# Mutating a nanobody against a Bacillota NUDIX hydrolase

Target, a NUDIX hydrolase from Bacillota (possibly a single domain): MDFYEKTEKESIIYQGKIIKVKELDIKLPNGLMGKREIVEHPGAVAILTTTKDGKIVLIKQFRKACEEILWEIPAGKLEKGEAPLDCAKRELKEETGYTARNWALLGKFYTSPGFCNELIYIYLASNLIAGEAILDEDENLEQYLLDSSQIDNLIENGHIKDMKTITALLFFKQLQSKDKGD

Starting nanobody, numbered sequentially like the target: QVQLVESGGGLVQAGGSLRLSCAASGANFRRLAVTWFRQAPGKEREFVAAVTAFAGETTYLPSVKGRFTISRDNAKNTVYLQMSSLKPEDTAVYYCGGMRLYVSDEPEDYDYWGQGTQVTVSS

This is the structural model for those sequences.
Amino acid sequence: MDFYEKTEKESIIYQGKIIKVKELDIKLPNGLMGKREIVEHPGAVAILTTTKDGKIVLIKQFRKACEEILWEIPAGKLEKGEAPLDCAKRELKEETGYTARNWALLGKFYTSPGFCNELIYIYLASNLIAGEAILDEDENLEQYLLDSSQIDNLIENGHIKDMKTITALLFFKQLQSKDKGD
Amino acid sequence: QVQLVESGGGLVQAGGSLRLSCAASGANFRRLAVTWFRQAPGKEREFVAAVTAFAGETTYLPSVKGRFTISRDNAKNTVYLQMSSLKPEDTAVYYCGGMRLYVSDEPEDYDYWGQGTQVTVSS
């Protein structure tokens, strides 16, 4: 079944530092014309980071778009021409001061595919070397090391409202339980 | 009792190609990241290429990027290193290292090693 929507016209509505907003005229598979409001985003990384004793690195930061302080795994936007793994290493170092020797990609996920093409690469990181965080002057965040019971409590009580964070935590938990079936 | 066995090495002229295989047994292969390293005489083991267990993300030593391709076949429990445009400086014993989930540039982080396969590139 062909679900493709052919773009007939593209109009740029807004060009910001981070996002571009477009309006598309499209032709549906049945021949009807339609419009799509699209946000283009450069993509991002997020890092679920574990210590040698099994604690997970979370941060708390204010998110202006939501007007809330959120619990999140460290995350940041891709820079022009930057490979996702390089971005993940850079963002982890900048936000937490950690350098990790062991890396794995959990997956790539669209955050809001109904209107935005933001693709987030979620990584695991471990085997850490501590260092100094390097925050931009407009960044304020607090770093926390949480054990599994503290993480479970945050999840069960609904305190994790950030989708990339809950995805990483639950996916990682699934990986740990499946290992026991070997 | 994880075992890794390399094969496919040999003698080849500069500009030529080889495909190395790393066959794994005794492990949950879907959770095993496999990384190729190489060691020339008198040198330390050098990271060459890695592929992650899940999403199949690949990374390469800059000097081999565009010439070497790493891939994994979960049905055969095997990781391949396709080497093309080979140069005399690619001469080394090639080893595959294994670790659960993660990849690392550092040989000491790996739990499992094969015996190695010799690649010799003549000028």
């Amino acid at each position: 079944m062909d679900f493709y929507e052919k773009t007939e016209k593209e109009s740029i509505i807004y060009q910001g530092k981070i996002i571009k907003v477009k309006e598309l005229d499209i032709k549906l598979p049945n021949g009807l014309m339609g419009k799509r409001e699209i946000v283009e985003h450069p993509g991002a990384v997020a890092i679920l980071t574990t210590t040698k004793d099994g604690k997970i690195v979370l941060i708390k930061q204010f998110r202006k778009a939501c007007e809330e302080i959120l619990w999140e795994i460290p995350a940041g936007k891709l820079e022009k021409g930057e490979a996702p793994l390089d971005c993940a290493k850079r963002e982890l170092k900048e936000e937490t001061g950690y350098t990790a020797r062991n890396w794995a990609l959990l997956g790539k996920f669209y955050t809001s595919p109904g209107f935005c093409n933001e693709l987030i690469y979620i990584y695991l990181a471990s085997n850490l070397i501590a260092g100094e965080a390097i925050l931009d002057e407009d960044e304020n965040l607090e770093q926390y090391l949480l054990d599994s019971s503290q993480i479970d409590n945050l999840i069960e009580n609904g305190h994790i409202k950030d989708m990339k964070t809950i995805t990483a935590l639950l996916f990682f938990k699934q990986l740990q339980s499946k290992d026991k079936g070997d | 009792q994880v075992q890794l066995v390399e094969s496919g090495g040999g003698l080849v002229q500069a500009g030529g190609s080889l495909r190395l295989s790393c066959a794994a047994s005794g492990a949950n292969f879907r959770r095993l990241a496999v990384t190729w390293f190489r060691q020339a005489p008198g040198k330390e083991r050098e990271f060459v290429a890695a592929v992650t267990a899940f999403a199949g993300e690949t990374t390469y030593l800059p000097s081999v990027k565009g010439r070497f391709t790493i891939s994994r076949d979960n049905a055969k429990n095997t990781v391949y290193l396709q080497m093309s445009s080979l140069k005399p400086e690619d001469t080394a014993v090639y080893y595959c290292g294994g670790m659960r989930l993660y990849v690392s540039d550092e040989p000491e982080d790996y739990d499992y090693w094969g015996q190695g396969t010799q690649v010799t590139v003549s000028s």

All complexes here were modeled, and every binding outcome is a prediction rather than a measurement.

## Candidate 1

The nanobody received lysine in place of Phe54 in CDR2 and phenylalanine in place of Tyr102 in CDR3. Phe54 had rested on target Leu175, and Tyr102 against target Asn102, Trp103, Leu124, Ala125 and Ser126.

Relative to the parent sequence, the predicted outcome was a large loss. No reliable pose emerged. A charge beside leucine or the missing tyrosine hydroxyl could have been responsible.

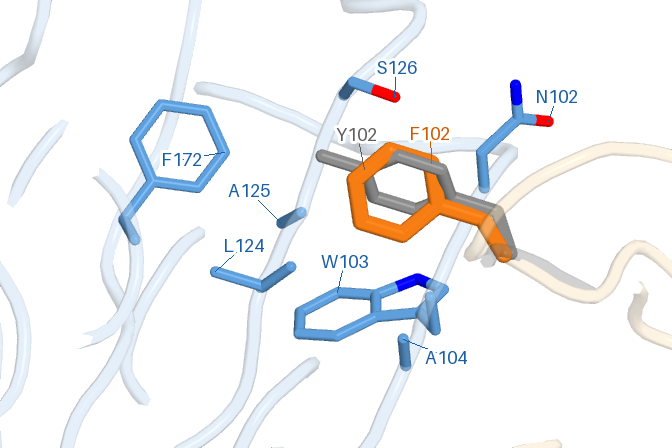
Phenylalanine in place of Tyr102, overlaid on the parent's pose near target Asn102, Trp103 and Leu124, with the old side chain gray, the new one orange and target residues blue. These views use one predicted model apiece and draw its polar contacts as dashes; some don't hold up in repeat predictions, and the text doesn't count them.

## Candidate 2

The only mutation was valine in place of Phe54, the ring lying on target Leu175.

The target was predicted to be bound better than by the parent sequence. Valine kept the Leu175 contact, suggesting that this spot suited an aliphatic side chain and needed no ring. This became the parent sequence.

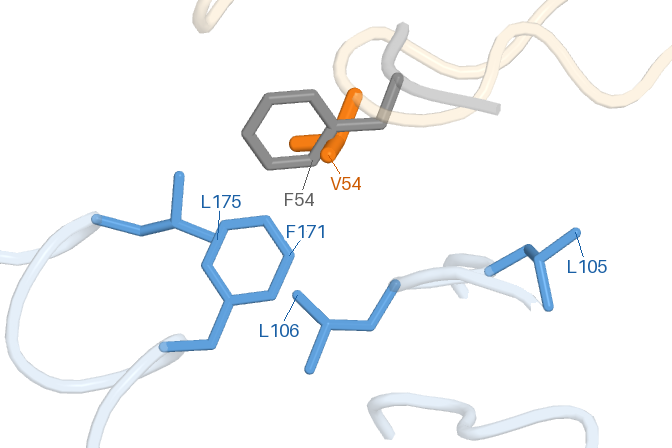
Valine in place of Phe54, with target Leu105, Leu106 and Leu175.

## Candidate 3

Isoleucine went in place of Ala55, which touched target Leu105, and aspartate in place of Tyr102, which lay across the target's Asn102–Trp103 and Leu124–Ser126 segments.

With these mutations, the modeled complex weakened sharply and had no dependable pose. Aspartate probably covered that partly hydrophobic surface poorly, though isoleucine may also have crowded Leu105.

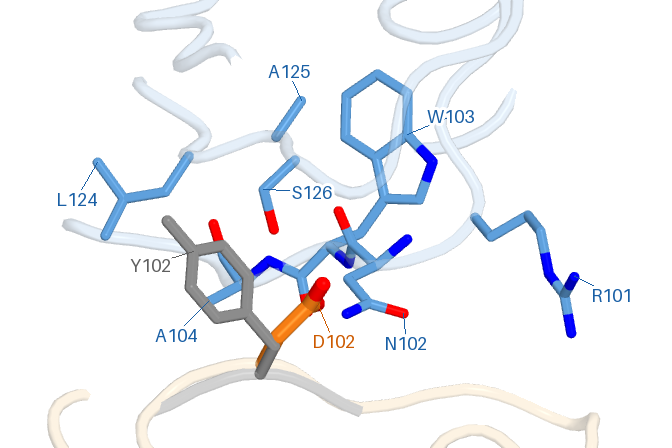
Aspartate in place of Tyr102, overlaid on the parent's pose near target Trp103, Leu124 and Ser126.

## Candidate 4

This candidate had lysine in place of Glu57, tyrosine in place of Val103 and tryptophan in place of Glu106. Glu57 had touched target Leu105 and Tyr123, hydrogen bonding to the latter. Val103 had paired backbones with target Trp103, and Glu106 had leaned on target Arg101.

In predicted binding, the parent sequence held a wide advantage. The new tyrosine kept the backbone pairing and added packing on target Trp103, and the tryptophan still met Arg101. Lysine, however, retained only Leu105. Losing Tyr123 plausibly hurt, as might removing an acid beside Arg101.

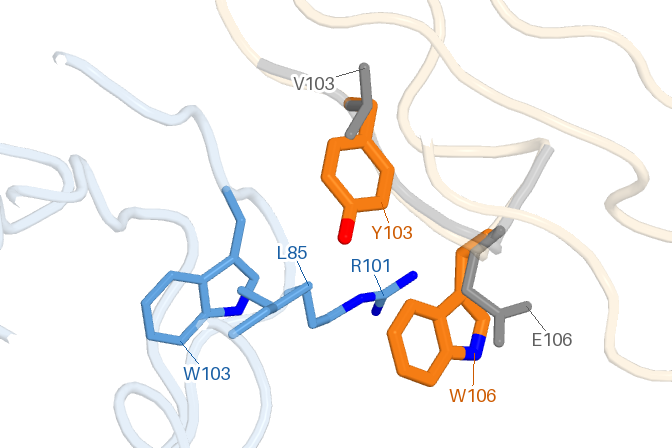
Tyrosine in place of Val103 and tryptophan in place of Glu106, with target Leu85, Arg101 and Trp103.

## Candidate 5

Phenylalanine was put in place of Arg31 in CDR1, and lysine in place of Ser104. Arg31 had lain against target Leu175, while Ser104 only grazed target Arg101 and Asn102 in the parent's model.

Much weaker binding was computed, with no trustworthy pose. Lysine may have been repelled by Arg101, but its effect could not be separated from the phenylalanine's.

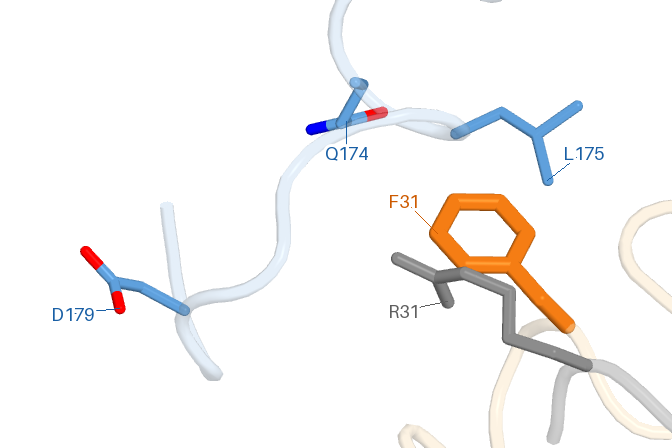
Phenylalanine in place of Arg31, with target Gln174, Leu175 and Asp179.

## Candidate 6

CDR3 took leucine in place of both Tyr102 and Val103, and aspartate in place of Glu106. The old residues had, respectively, covered the patch around target Leu124, bonded to the backbone of target Trp103 and touched target Arg101.

Against the parent sequence, the prediction was a heavy loss, and the pose was uncertain. Leucine can make the same backbone bond as valine, and aspartate preserves glutamate's charge, so the missing tyrosine seemed the likeliest cause.

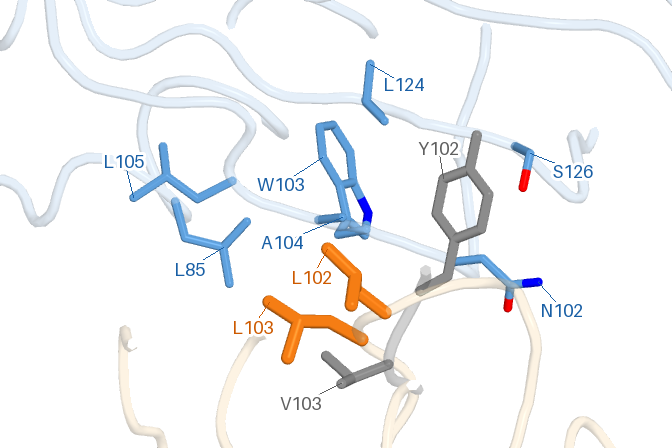
Leucine in place of Tyr102 and Val103, overlaid on the parent's pose near target Leu85, Trp103 and Leu124.

## Candidate 7

Here phenylalanine stood in place of Ala55, a neighbor of target Leu105, and leucine in place of Tyr102, which had spanned target Asn102, Trp103 and Leu124 through Ser126.

The target was expected to be bound far worse than by the parent sequence. The model found no convincing arrangement. Leucine lacks tyrosine's flat face and polar tip, and a ring at position 55 may have been too bulky.

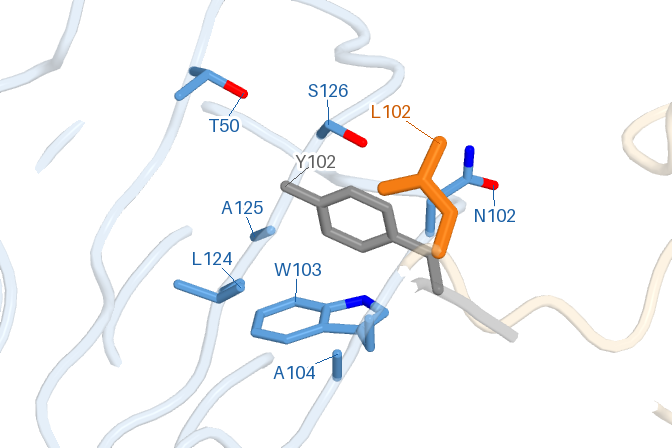
Leucine in place of Tyr102, overlaid on the parent's pose near target Trp103, Leu124 and Ser126.

## Candidate 8

The mutations were serine in place of Thr52 and tryptophan in place of Val103. Thr52 had merely brushed target Ala104 and Leu105, and Val103 had shared a backbone hydrogen bond with target Trp103.

Owing to this pair, the predicted complex strengthened. Ser52 hydrogen bonded to the backbone of target Leu105. The new tryptophan preserved the backbone pairing and packed against target Leu85 and Trp103. Elsewhere, the nanobody's Val54 reached target Leu106, while its Met99 left target Asn102. Extra hydrophobic burial and the serine's bond could both have helped. The pair was carried forward.

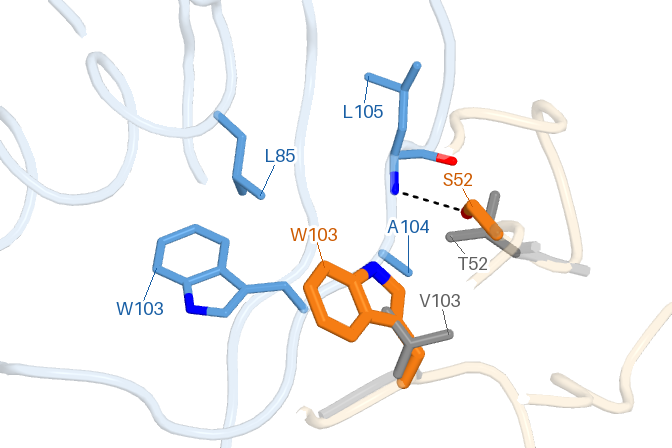
Tryptophan in place of Val103 and serine in place of Thr52, with target Leu85, Trp103, Ala104 and Leu105.

## Candidate 9

Leucine went in place of Val54, aspartate in place of Gly56 and glutamate in place of Asp105. Valine had touched target Leu106 and Leu175; the other two had no lasting contact.

The predicted advantage went to the variant. Leu54 met the same leucines, Asp56 remained unengaged, and Glu105 just reached target Lys89 and Arg101. Fuller hydrophobic packing or a longer acid near positive charges might have helped, but the contacts hardly changed. All three mutations entered the parent sequence.

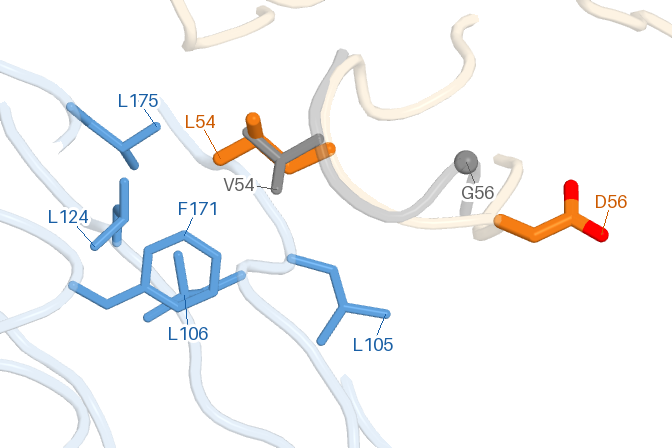
Leucine in place of Val54 and aspartate in place of Gly56, with target Leu105, Leu106 and Leu175.

## Candidate 10

This candidate carried asparagine in place of Arg100 and aspartate in place of Ser104. The old residues had hydrogen bonded to the backbones of target Leu175 and Arg101, respectively.

Binding was computed to be much weaker. Asp104 packed on target Arg101, formed a salt bridge with it and hydrogen bonded to target Asn102, but the shorter Asn100 made no stable contact. The new bonds apparently could not replace those to the target's backbone.

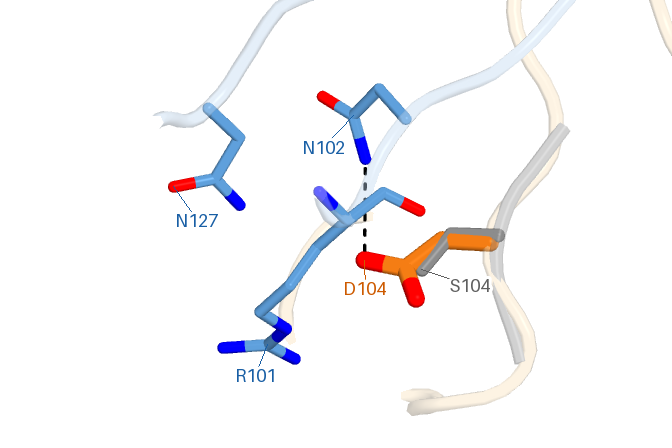
Aspartate in place of Ser104, with target Arg101, Asn102 and Asn127.

## Candidate 11

The nanobody received phenylalanine in place of Thr59, asparagine in place of Arg100 and tyrosine in place of Ser104. Thr59 had skimmed target Leu85, while Arg100 and Ser104 had bonded to the backbone at target Leu175 and Arg101.

The predicted outcome was a steep loss from the parent sequence, without a credible pose. Giving up those backbone bonds was again a possible cause, as was crowding by the new rings.

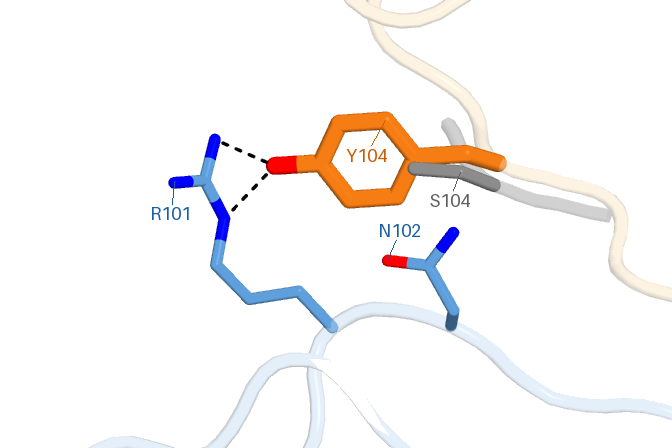
Tyrosine in place of Ser104, with target Arg101 and Asn102.

## Candidate 12

Valine was placed alone in CDR3, in place of Leu101, which packed against target Leu175.

The target was predicted to be bound about as well as by the parent sequence. Valine gave up Leu175 and only lightly touched target Ala104 and Leu124, so the leucine's contact probably contributed little. The parent was retained.

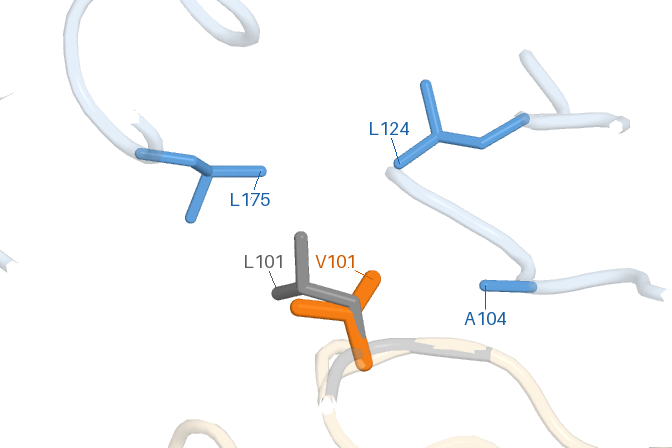
Valine in place of Leu101, with target Ala104, Leu124 and Leu175.

## Candidate 13

Lysine went in place of Arg31, which both packed on target Leu175 and hydrogen bonded to its backbone.

The modeled complex stayed about as stable as before. Lysine kept both interactions and added a salt bridge to target Asp179. That bridge, near the chain's end, may have been too exposed to matter. The mutation was not kept.

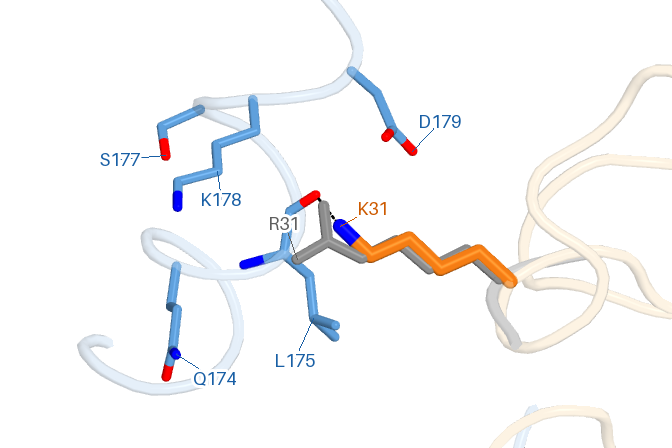
Lysine in place of Arg31, with target Leu175 and Asp179.

## Candidate 14

This candidate had aspartate in place of Glu57 and isoleucine in place of both Leu101 and Tyr102. Glu57 had engaged target Leu105 and Tyr123, Leu101 target Leu175, and Tyr102 the patch around target Trp103 and Leu124.

Predicted binding strongly favored the parent sequence, and the variant's pose was unresolved. Since position 101 had tolerated valine, the lost tyrosine or the shortened acid seemed more likely at fault.

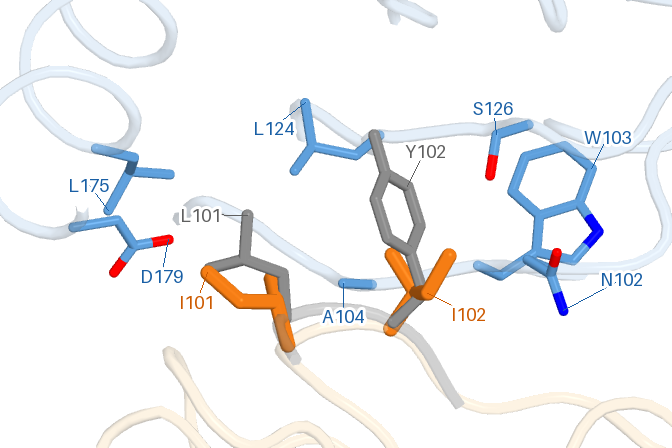
Isoleucine in place of Tyr102 and Leu101, with target Trp103, Leu124 and Leu175.

## Candidate 15

The single mutation was phenylalanine in place of Leu101, a packing partner of target Leu175.

Weaker binding was computed. The ring touched target Leu175 and Asp179, but the nanobody's Arg100 lost its hydrogen bond to the Leu175 backbone. A position that accepted smaller valine apparently could not take a ring without disturbing its neighbor.

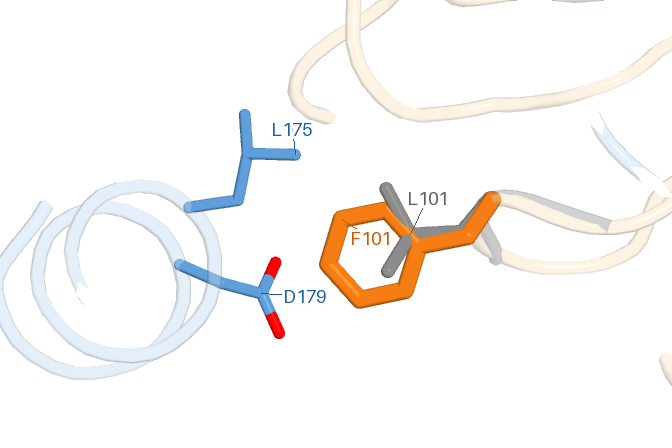
Phenylalanine in place of Leu101, with target Leu175 and Asp179.

## Candidate 16

Proline went in place of the nanobody's Trp103, and aspartate in place of Glu105. The tryptophan had packed on target Leu85 and Trp103 and bonded to the latter's backbone; Glu105 had grazed target Lys89 and Arg101.

Compared with the parent sequence, the predicted result was a large loss, with no reliable pose. Proline was the likelier cause, since it lacks both the broad ring and the backbone NH used in strand pairing.

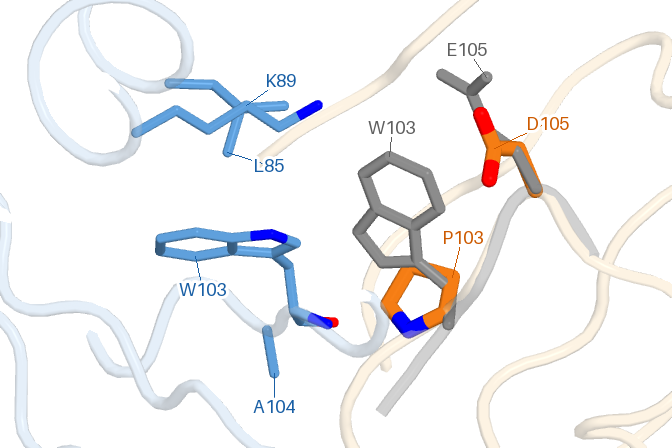
Proline in place of Trp103 and aspartate in place of Glu105, overlaid on the parent's pose near target Leu85, Lys89 and Trp103.

## Candidate 17

Proline was put in place of Ser104, which hydrogen bonded to the backbone of target Arg101.

The target was expected to be bound far worse than by the parent sequence. Proline packed on target Asn102, and the nanobody's Glu105 gained a salt bridge to target Lys89 and a backbone bond to target Arg101. However, Ser52 lost its bond to target Leu105, and the nanobody's Trp103 lost packing and a hydrogen bond with target Trp103. The rigid proline probably shifted the loop.

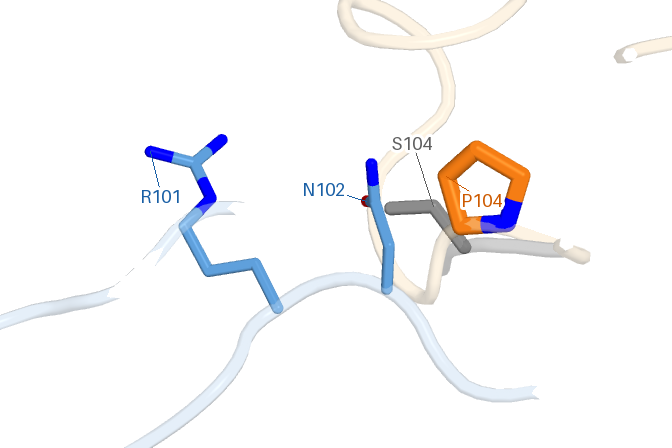
Proline in place of Ser104, with target Arg101 and Asn102.

## The resulting nanobody

Candidate 9 was the best overall: QVQLVESGGGLVQAGGSLRLSCAASGANFRRLAVTWFRQAPGKEREFVAAVSALADETTYLPSVKGRFTISRDNAKNTVYLQMSSLKPEDTAVYYCGGMRLYWSEEPEDYDYWGQGTQVTVSS

It carried Ser52, Leu54, Asp56, Trp103 and Glu105, had a confidently modeled interface, and was predicted to bind far better than the starting nanobody.

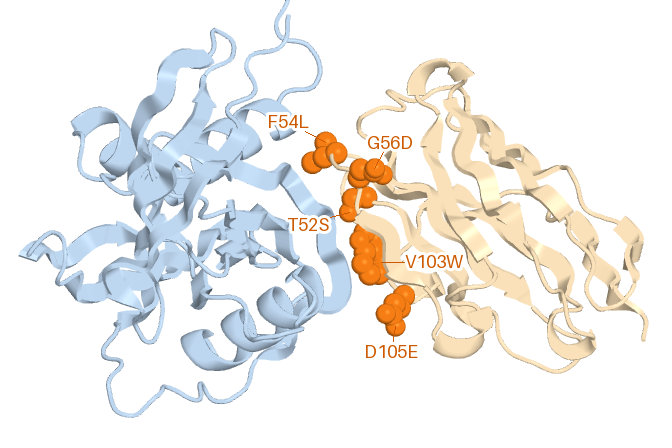
The final complex, with the target pale blue, the nanobody pale orange and the mutated side chains as orange spheres.

## What the predictions favored

The predictions favored a CDR3 laid along the target's Arg101–Trp103 strand. Nanobody Tyr102 covered the patch around target Leu124, and every candidate replacing it fared much worse, although it was never mutated alone. Tryptophan at nanobody position 103 combined backbone pairing with packing on target Leu85 and Trp103. Small, polar Ser104 bonded to the backbone of target Arg101, a residue also met by the nanobody's acidic Glu106, Glu108 and Asp109.

In CDR2, the favored design had serine at 52 for the backbone of target Leu105, an aliphatic side chain at 54 for target Leu106 and Leu175, a small alanine at 55, and glutamate at 57 for target Tyr123. The backbone of target Leu175 was served by long hydrogen-bond donors: the nanobody's Arg100 and either arginine or lysine at 31.

The predictions argued against proline at nanobody positions 103 and 104, a bulky ring at 101, and trading established backbone hydrogen bonds for new salt bridges.